Glycoprotein hormone alpha-2 is a cystine-knot protein of jawed vertebrates that forms one subunit of the hormone thyrostimulin. The site considered here lies mostly on its beta strands, which offer a binder both exposed backbone and a mixture of hydrophobic and charged side chains.

The target sequence: MPMASPQTLLFCLLFLVVTEGRGQQAAIPGCHLHPFNVTVRSDRQGTCQGSHVAQACVGHCESSAFPSRYSVLVASGYRHNVTSISQCCTITGLRKVKVQLQCGGGRREELEIFTARACQCDMCRLSRY

The starting binder, a 122-residue nanobody: QVQLQESGGGLVQAGGSLRLSCAASGSTYGILSMGWYRQAPGKEREFVATILWDGSTDYADSVKGRFTISRDNAKNTVYLQMNSLKPEDTAVYYCAVFRLLLGRPGTIEVYWGQGTQVTVSS

Co-folded model of the target and the binder:
């Protein structure tokens, strides 16, 4: 009877217990504003730059897959037996913010940049078209 | 790394129209916005108009209703249609391109054209 070990069953149970809490607390739901650092560089007559904390949209969006409807199966010659839908975390609103730049010779300049103001899960798109 | 080619400036009578253009070439990935600023003699540079990557636009109050910014997506070219020009619009007009370089931290680089003179006479 070399295979029946209570300790093997206990280790399996301990693995189940240890893994329960990690995956379930992932940042859910959705897509939200998150700060990120950006350096702005502008050079009109000399080196000008400044730093700003801008906002990005970060998060998780729902993705689902289900068996294809019979109409999809027939139309695809039974090649598409799974239908998938995915969403991407997307900027839906922008805001202008002013950034102060330090320039050579002690000069300061001001530029406006755009930052995220609102986020949403929406249909994914390529960023460059 | 972005090269800008401006054109369309010149001398025009008050009430007239001009169309400026600015073509961006080179490393054009990551462009957030393309726009126009102007500087009259003895004055600070001021914002005129911008168009963002999503097509939304913004204008300085002094030009709203008279100027229209637009973009040709295929050519990375921005246009400024200037109508009902006034002597106060006289300035050197600069194309500006804002480009985001991803990293930690991210970097926004601003590229400027050489400027094109617009002169509006009474």
């Amino acid at each position: 009877m070399p295979m029946a070990s209570p300790q093997t069953l206990l280790f399996c149970l301990l693995f189940l217990v240890v893994t329960e809490g990690r995956g379930q607390q992932a940042a859910i739901p959705g897509c939200h504003l998150h700060p990120f650092n950006v350096t702005v560089r502008s050079d009109r007559q000399g080196t000008c730059q400044g730093s700003h904390v801008a906002q990005a949209c970060v998060g998780h969006c729902e993705s689902s897959a289900f068996p294809s409807r019979y109409s999809v199966l027939v139309a695809s010659g039974y090649r598409h037996n799974v239908t998938s839908i995915s969403q991407c975390c997307t900027i839906t609103g922008l805001r202008k913010v002013k950034v102060q730049l330090q320039c050579g010779g002690g000069r300061r300049e001001e530029l406006e940049i755009f930052t995220a103001r609102a986020c949403q899960c929406d249909m994914c798109r390529l960023s460059r078209y | 790394q972005v090269q800008l080619q401006e054109s369309g400036g010149g001398l025009v009578q008050a009430g007239g129209s001009l169309r400026l253009s600015c073509a961006a070439s080179g490393s054009t990935y990551g462009i957030l916005s393309m726009g126009w600023y102007r500087q009259a003699p003895g004055k600070e540079r001021e914002f005129v108009a911008t168009i963002l990557w999503d097509g939304s636009t913004d204008y300085a109050d002094s030009v709203k209703g008279r100027f229209t910014i637009s973009r040709d997506n295929a050519k990375n070219t921005v246009y400024l249609q200037m109508n009902s020009l006034k002597p106060e619009d006289t300035a050197v007009y600069y194309c500006a391109v804002f480009r985001l370089l991803l990293g930690r931290p991210g970097t926004i680089e601003v590229y400027w054209g050489q400027g094109t003179q617009v002169t509006v006479s009474s």

Residues are numbered sequentially along each chain, without an antibody numbering scheme. The site comprised the target's strand from Phe36 to Arg41, the loop from Ser42 to Arg44, and further strand residues including Ile91, Leu94, Lys96, Glu109 and Leu111 to Phe114. The nanobody's CDR3 loop ran alongside the first of these strands, CDR2 sat over Lys96 and Phe114, and the framework met Arg44 and Leu111.

Every structure here was computed rather than measured, as was every verdict on whether binding rose, fell or stayed level. In each round, a script made replacements in the reference, meaning the best design so far. All replacements were in the binder.

## Round 1: three loops at once

Versus the starting design, the Tyr29Phe + Asp58Ile + Val110Tyr variant was predicted to be a much weaker binder, and it was dropped. It had no reliable pose, so only the old contacts offer clues.

Tyr29 in CDR1 had made no lasting contact. Asp58 in CDR2, however, had formed a salt bridge with the target's Lys96, which isoleucine cannot do. Val110 in CDR3 had lain against the target's Ser42 while bonding to the backbone of Arg41, a spot where tyrosine may be too bulky. Any of the three could have contributed.

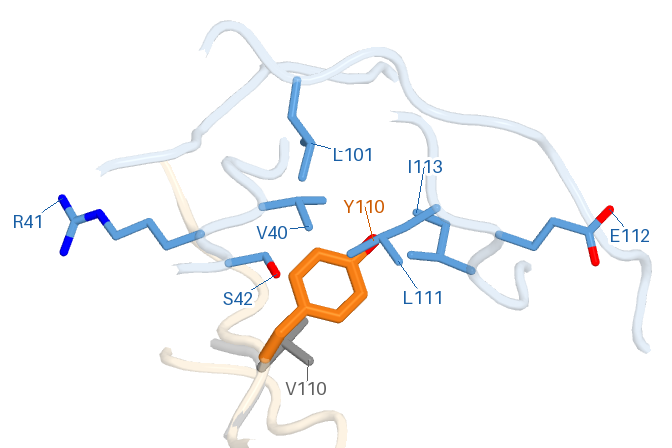
Val110Tyr laid onto the earlier pose, with the old side chain in gray, the new one in orange, and target residues including Arg41, Ser42 and Leu111 in blue. Dashes in these pictures mark polar contacts in a single prediction; the text follows the consensus of the predictions, so the two can differ.

## Round 2: alanine at 107

Carrying Thr107Ala, the nanobody was expected to bind far more weakly than the reference, which stayed in place. Thr107 in CDR3 had rested against the target's Arg41, and with alanine no dependable pose emerged. Threonine branches at its beta carbon, which favors an extended backbone, so trimming it probably cost both contact surface and support for the loop's shape.

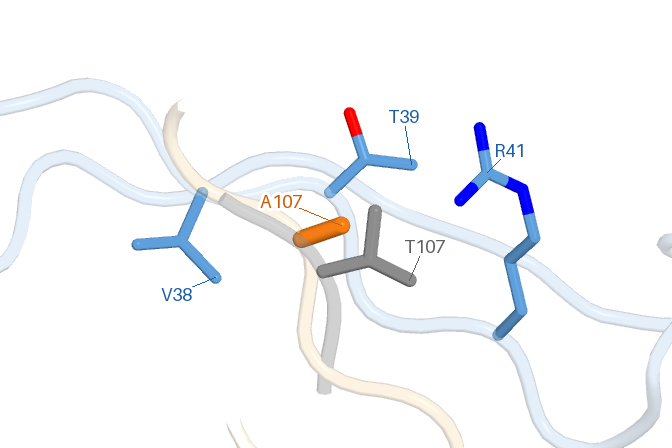
Thr107Ala beside the target's Val38, Thr39 and Arg41.

## Round 3: valine at 107

With Thr107Val present, the binder's modelled hold on the target tightened, and this variant became the reference. Valine leaned on the target's Arg41 just as threonine had. It keeps the branched shape but trades a hydroxyl for a methyl group, which plausibly suited the hydrocarbon stem of the arginine.

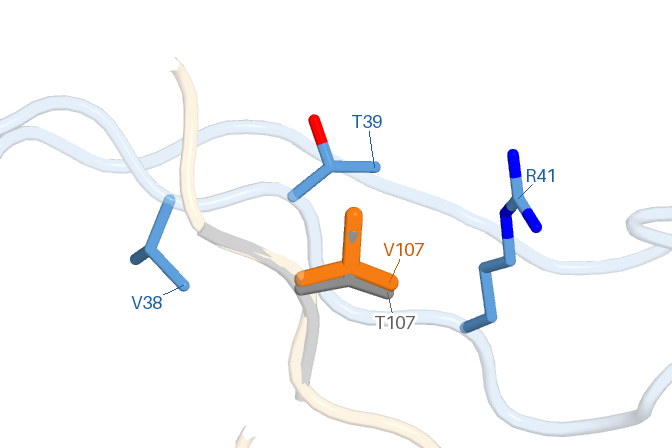
Thr107Val with the target's Val38, Thr39 and Arg41.

## Round 4: positions 29, 56 and 107

The Tyr29Ile + Ser56Thr + Val107Asp variant showed much poorer predicted binding and was discarded. No trustworthy pose was found.

Position 29 had been free of steady contacts, and Ser56 in CDR2 had only grazed the target's Leu94, leaving position 107 as the main suspect. Aspartate might look like a natural partner for the target's Arg41, but it lacks beta branching and is poorly suited to extended strands.

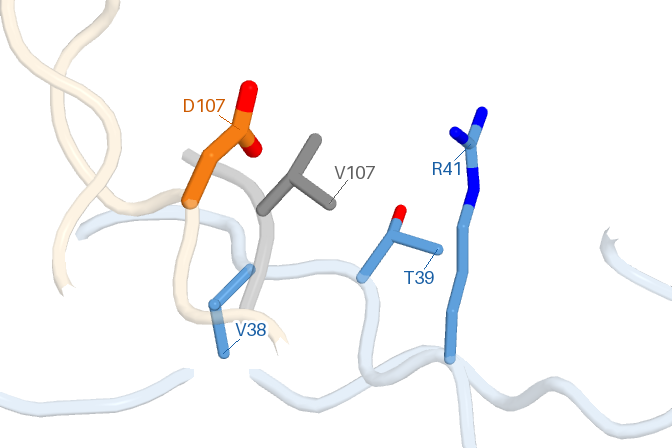
Val107Asp laid onto the earlier pose, near the target's Val38, Thr39 and Arg41.

## Round 5: lysine at 98

Against the reference, the Phe98Lys variant was computed to be the weaker binder and was not kept. Phe98 in CDR3 had covered the target's Leu111 and Ile113, whereas lysine reached only Ile113. In this sequence, the likely cost was giving up hydrophobic contact with nothing new to make up for it.

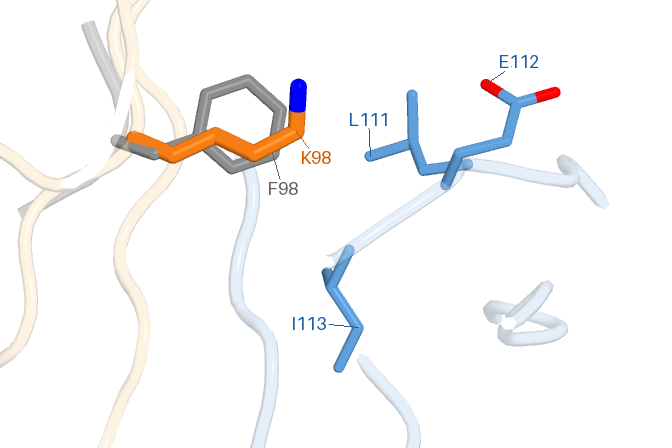
Phe98Lys next to the target's Leu111, Glu112 and Ile113.

## Round 6: positions 54, 100 and 106

Carrying Asp54Asn + Leu100Phe + Gly106Pro, the nanobody was predicted to bind more strongly, and all three replacements entered the reference.

Position 54 in CDR2 skimmed the target's Leu94 and Tyr129 both before and after. In CDR3, Leu100 had only brushed the target's Val38, but Phe100 settled against Phe36, as did Pro106. Position 106 kept its backbone hydrogen bond to the target's Thr39 and lost the one to Asn37, from which the binder's Pro105 also eased away.

New hydrophobic cover for Phe36, perhaps helped by a stiffer loop, may have outweighed those losses. No single replacement can take the credit.

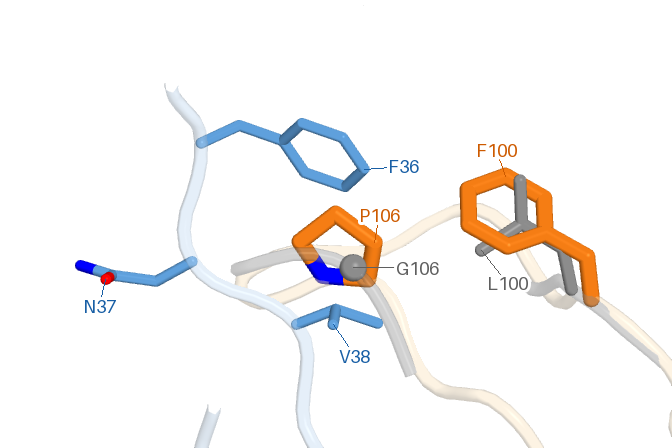
Gly106Pro and Leu100Phe by the target's Phe36, Asn37 and Val38.

## Round 7: positions 30, 53 and 107

With Gly30Glu + Trp53Tyr + Val107Ile, the predicted hold loosened, so the reference stood. Glu30 in CDR1 lost glycine's faint touch on the target's Tyr129. Tyr53 in CDR2 preserved tryptophan's packing and backbone hydrogen bond with that same residue, and Ile107 still met the target's Arg41. So little changed that the contacts do not explain the decline.

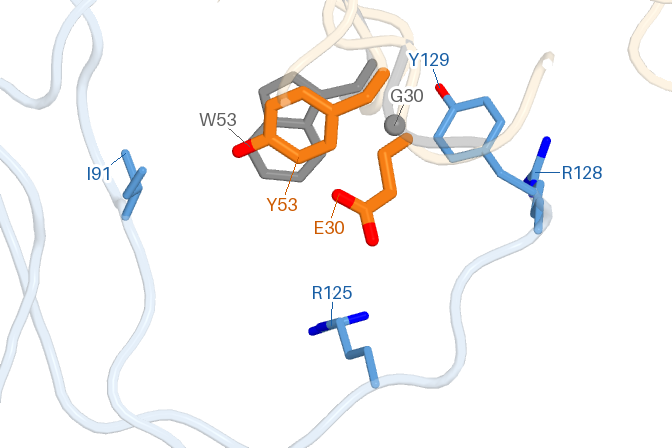
Trp53Tyr and Gly30Glu near the target's Ile91, Arg125, Arg128 and Tyr129.

## Round 8: positions 29, 109 and 110

The Tyr29Gln + Glu109Asp + Val110Gln variant showed far poorer computed binding and was set aside. It yielded no convincing pose.

In the reference, Tyr29 lightly touched the target's Tyr129. The binder's Glu109 formed a salt bridge with the target's Arg41 while sitting near the like-charged Asp43, and Val110 bonded to the backbone of both. A shorter acid may have struggled to reach the arginine, and losing valine's branching may have unsettled the backbone pairing.

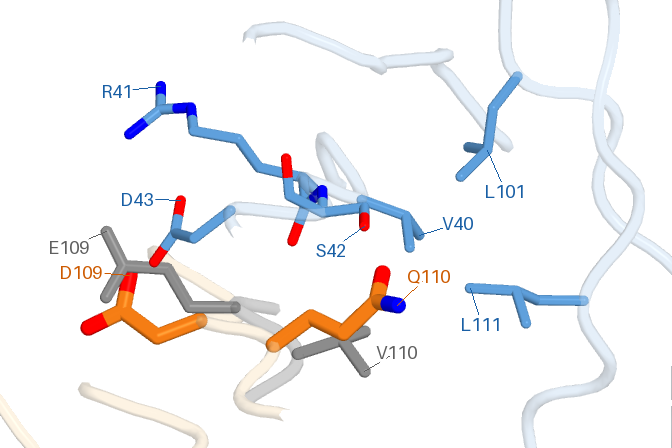
Val110Gln and Glu109Asp laid onto the earlier pose, around the target's Arg41, Ser42 and Asp43.

## Round 9: positions 30, 58 and 109

Compared with the reference, Gly30Val + Asp58Ser + Glu109Leu gave a weaker predicted binder, which was not retained.

Ser58 stayed against the target's Phe114 but offered Lys96 a hydrogen bond in place of a salt bridge. Leu109 touched the target's Arg41 without being able to pair with its charge, and Val30 lost the light contact with Tyr129. Removing the acidic partners of these basic residues is the most plausible cause, though their shares cannot be separated.

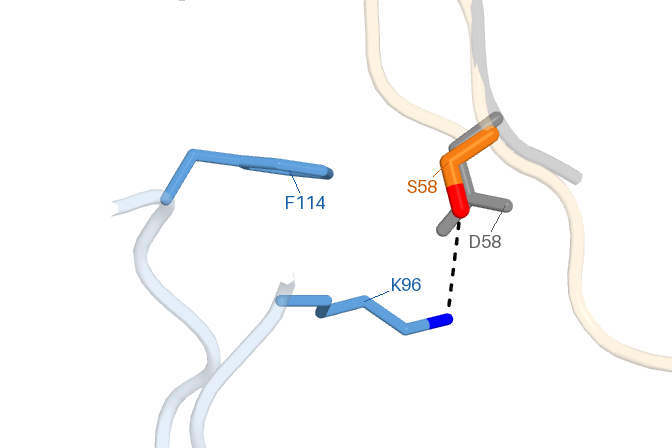
Asp58Ser with the target's Lys96 and Phe114.

## Round 10: positions 30, 108 and 111

Carrying Gly30Lys + Ile108Leu + Tyr111His, the nanobody was expected to bind more weakly, and the reference was unchanged.

Ile108 in CDR3 had nestled among the target's Val38, Val40 and Ile113. Leucine kept the backbone bonds to Thr39 and Arg41 but missed Val38, while the binder's Phe98 came away from Ile113. Lys30 and His111 lost only glancing contacts, with the target's Tyr129 and Asp43 respectively. The pattern suggests that this hydrophobic patch is sensitive to shape, even between isomers.

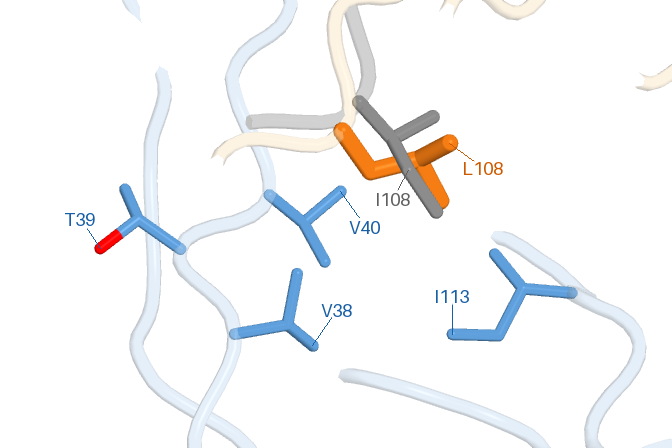
Ile108Leu among the target's Val38, Thr39, Val40 and Ile113.

## Round 11: positions 30, 52 and 106

Once Gly30Leu + Leu52Gln + Pro106Asp was in place, the modelled grip loosened, and the variant was dropped.

Leu30 grazed the target's Tyr129 as glycine had, and Gln52 in CDR2 added Leu94 to its existing contact with Phe114. Asp106 kept the backbone bond to the target's Thr39 but left Phe36. The whole pose shifted, separating the binder's Trp53 from Tyr129, Phe100 from Phe36, and Ile108 from Ile113. Placing a charge beside the target's aromatic Phe36 may have helped set off this broad loss of packing.

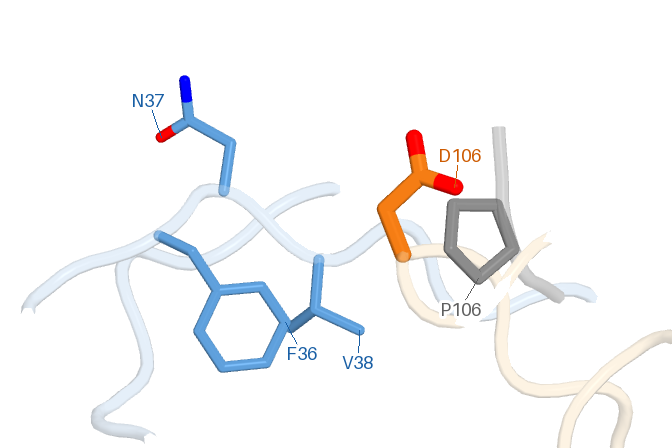
Pro106Asp beside the target's Phe36, Asn37 and Val38.

## Round 12: arginine at 108

The Ile108Arg variant showed much poorer predicted binding and was rejected. Isoleucine had combined hydrophobic contact with the target's Val38, Val40 and Ile113 and backbone bonds to Thr39 and Arg41. With arginine, no credible pose remained. A long, charged side chain probably could not be accommodated in that patch without disturbing the paired strands.

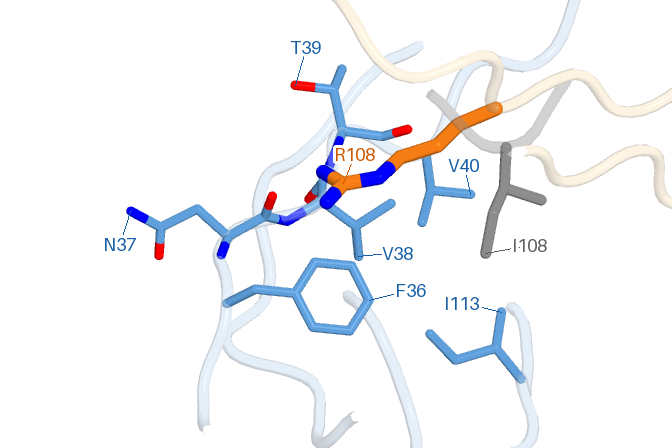
Ile108Arg laid onto the earlier pose, near the target's Val38, Val40 and Ile113.

## Round 13: positions 105 to 107

Versus the reference, the Pro105Ser + Pro106Asn + Val107Thr variant was predicted to bind about equally well and did not displace it.

Ser105 gave up only marginal contacts with the target's Asn37 and Thr39. Asn106, unlike aspartate, stayed against Phe36 as well as bonding to Thr39, and Thr107 still met Arg41. Elsewhere, the binder's Glu109 gained packing with the target's Arg41, while Trp53 lost it with Tyr129. With the main contacts intact, proline appeared dispensable at both 105 and 106.

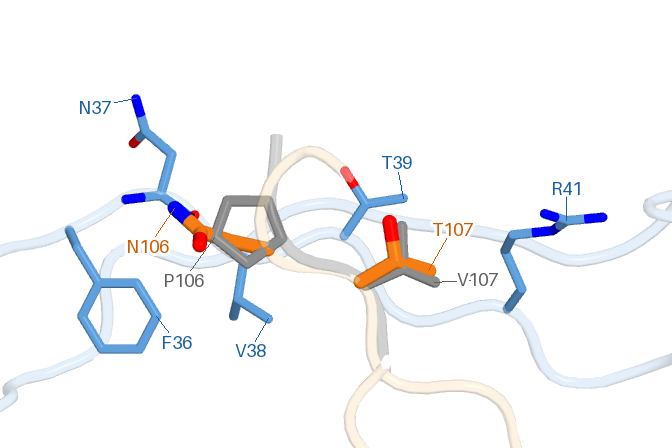
Pro106Asn and Val107Thr along the target's strand from Phe36 to Arg41.

## Round 14: positions 98, 99 and 102

Carrying Phe98Lys + Arg99Lys + Leu102Arg, the nanobody was computed to be the stronger binder, and it became the reference.

Lys98 abandoned the target's Leu111 and Ile113 and only skimmed Glu112. Positions 99 and 102 in CDR3 made no steady contact before or after. The gains came elsewhere: the framework's Tyr37 formed a hydrogen bond with the target's Glu112, and the binder's Glu109 and Tyr111 closed against Arg44. Meanwhile, Phe100 lost its packing with the target's Phe36, and Ile108 with Val40.

Phe98Lys alone had lowered predicted binding in round 5, so its effect probably depended on the surrounding sequence, which now also included the round 6 replacements. The loop may have resettled in a way that repaid the lost hydrophobic contact.

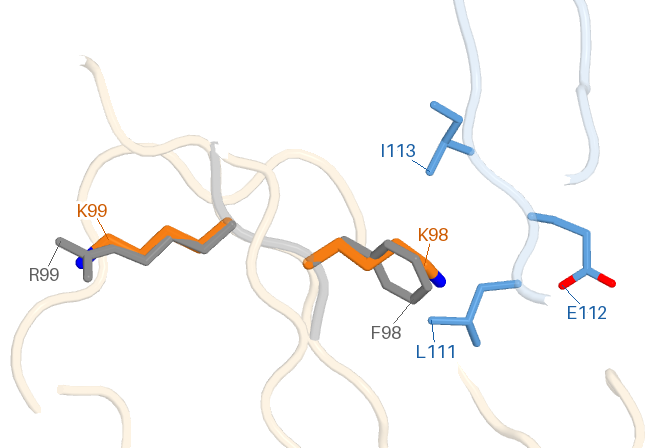
Phe98Lys and Arg99Lys near the target's Leu111, Glu112 and Ile113.

## Round 15: positions 52, 100 and 111

With Leu52Phe + Phe100Val + Tyr111Glu, the predicted hold slackened, and the reference stayed.

Phe52 met the target's Phe114 as leucine had, and Val100 lost a faint contact with Phe36. The binder's Glu111 exchanged tyrosine's packing against the target's Arg44 for a salt bridge. The binder's Pro105 and Val110 also gained contact with the target's Asn37 and Leu111, respectively. These contacts do not readily explain the drop, although an exposed salt bridge can be worth less than an aromatic ring lying against arginine.

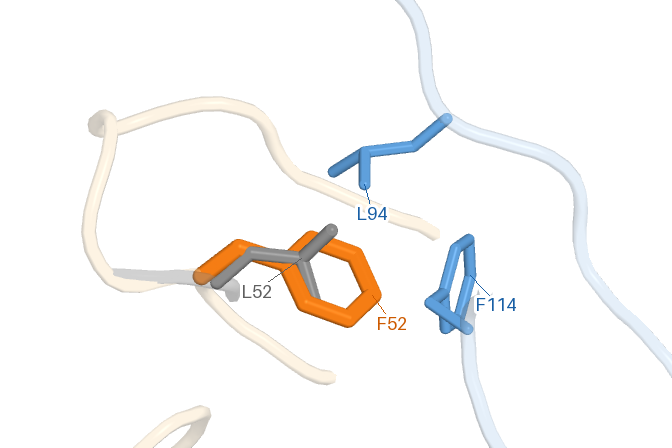
Leu52Phe by the target's Leu94 and Phe114.

## Round 16: isoleucine at 101

The Leu101Ile variant showed essentially unchanged predicted binding and was not adopted. The binder's Leu101 in CDR3 had only brushed the target's Arg41. Isoleucine made no lasting contact, while Val110 picked up the target's Leu111. A conservative replacement at the fringe of the interface apparently mattered little.

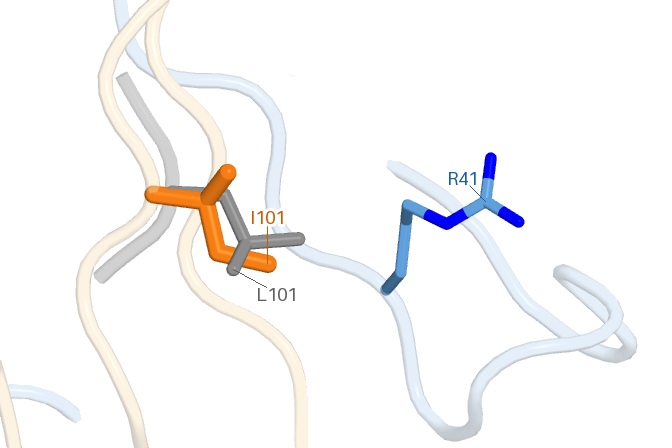
Leu101Ile near the target's Arg41.

## The resulting design

The best design overall came from round 14 and carried Asp54Asn + Phe98Lys + Arg99Lys + Leu100Phe + Leu102Arg + Gly106Pro + Thr107Val. It was predicted to bind far better than the starting nanobody, with a confidently modelled interface.

Its sequence: QVQLQESGGGLVQAGGSLRLSCAASGSTYGILSMGWYRQAPGKEREFVATILWNGSTDYADSVKGRFTISRDNAKNTVYLQMNSLKPEDTAVYYCAVKKFLRGRPPVIEVYWGQGTQVTVSS

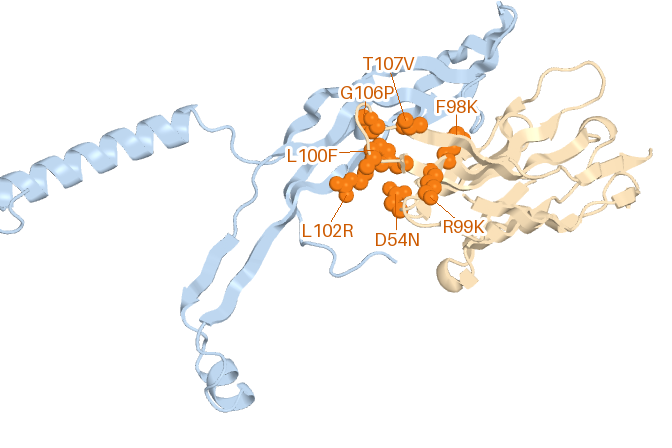
The whole final complex, with the target in pale blue, the binder in pale orange, and side chains that differ from the start as orange spheres.

## What this target wants

Above all, the predictions favored a CDR3 whose positions 106 to 110 paired with the target's backbone at Thr39 and Arg41. Position 106 did best with an uncharged residue able to lie against the target's Phe36. Position 107 called for a compact, beta-branched side chain against Arg41, preferably valine, and position 108 for isoleucine against Val38 and Ile113. The best design also retained the binder's Glu109 as a salt-bridge partner for Arg41, Val110 beside Ser42, and Tyr111 against Arg44.

Around this core, the favored CDR2 set Thr50 and Leu52 on the target's Phe114, Trp53 on Ile91 and Leu94, and the acidic Asp58 at Lys96. In the framework, Tyr37, Phe47 and Trp112 covered the target's Leu111 and Glu112, and Arg45 paired with the target's Glu109.

The clearest things to avoid were alanine at 107 and arginine at 108. With less certainty, since they came in combinations, the predictions also disfavored aspartate at 106 or 107, replacing Val110, and removing the acids at 58 and 109. Lysine at 98 was favored only in the company of other changes, so it is best judged together with the rest of its loop.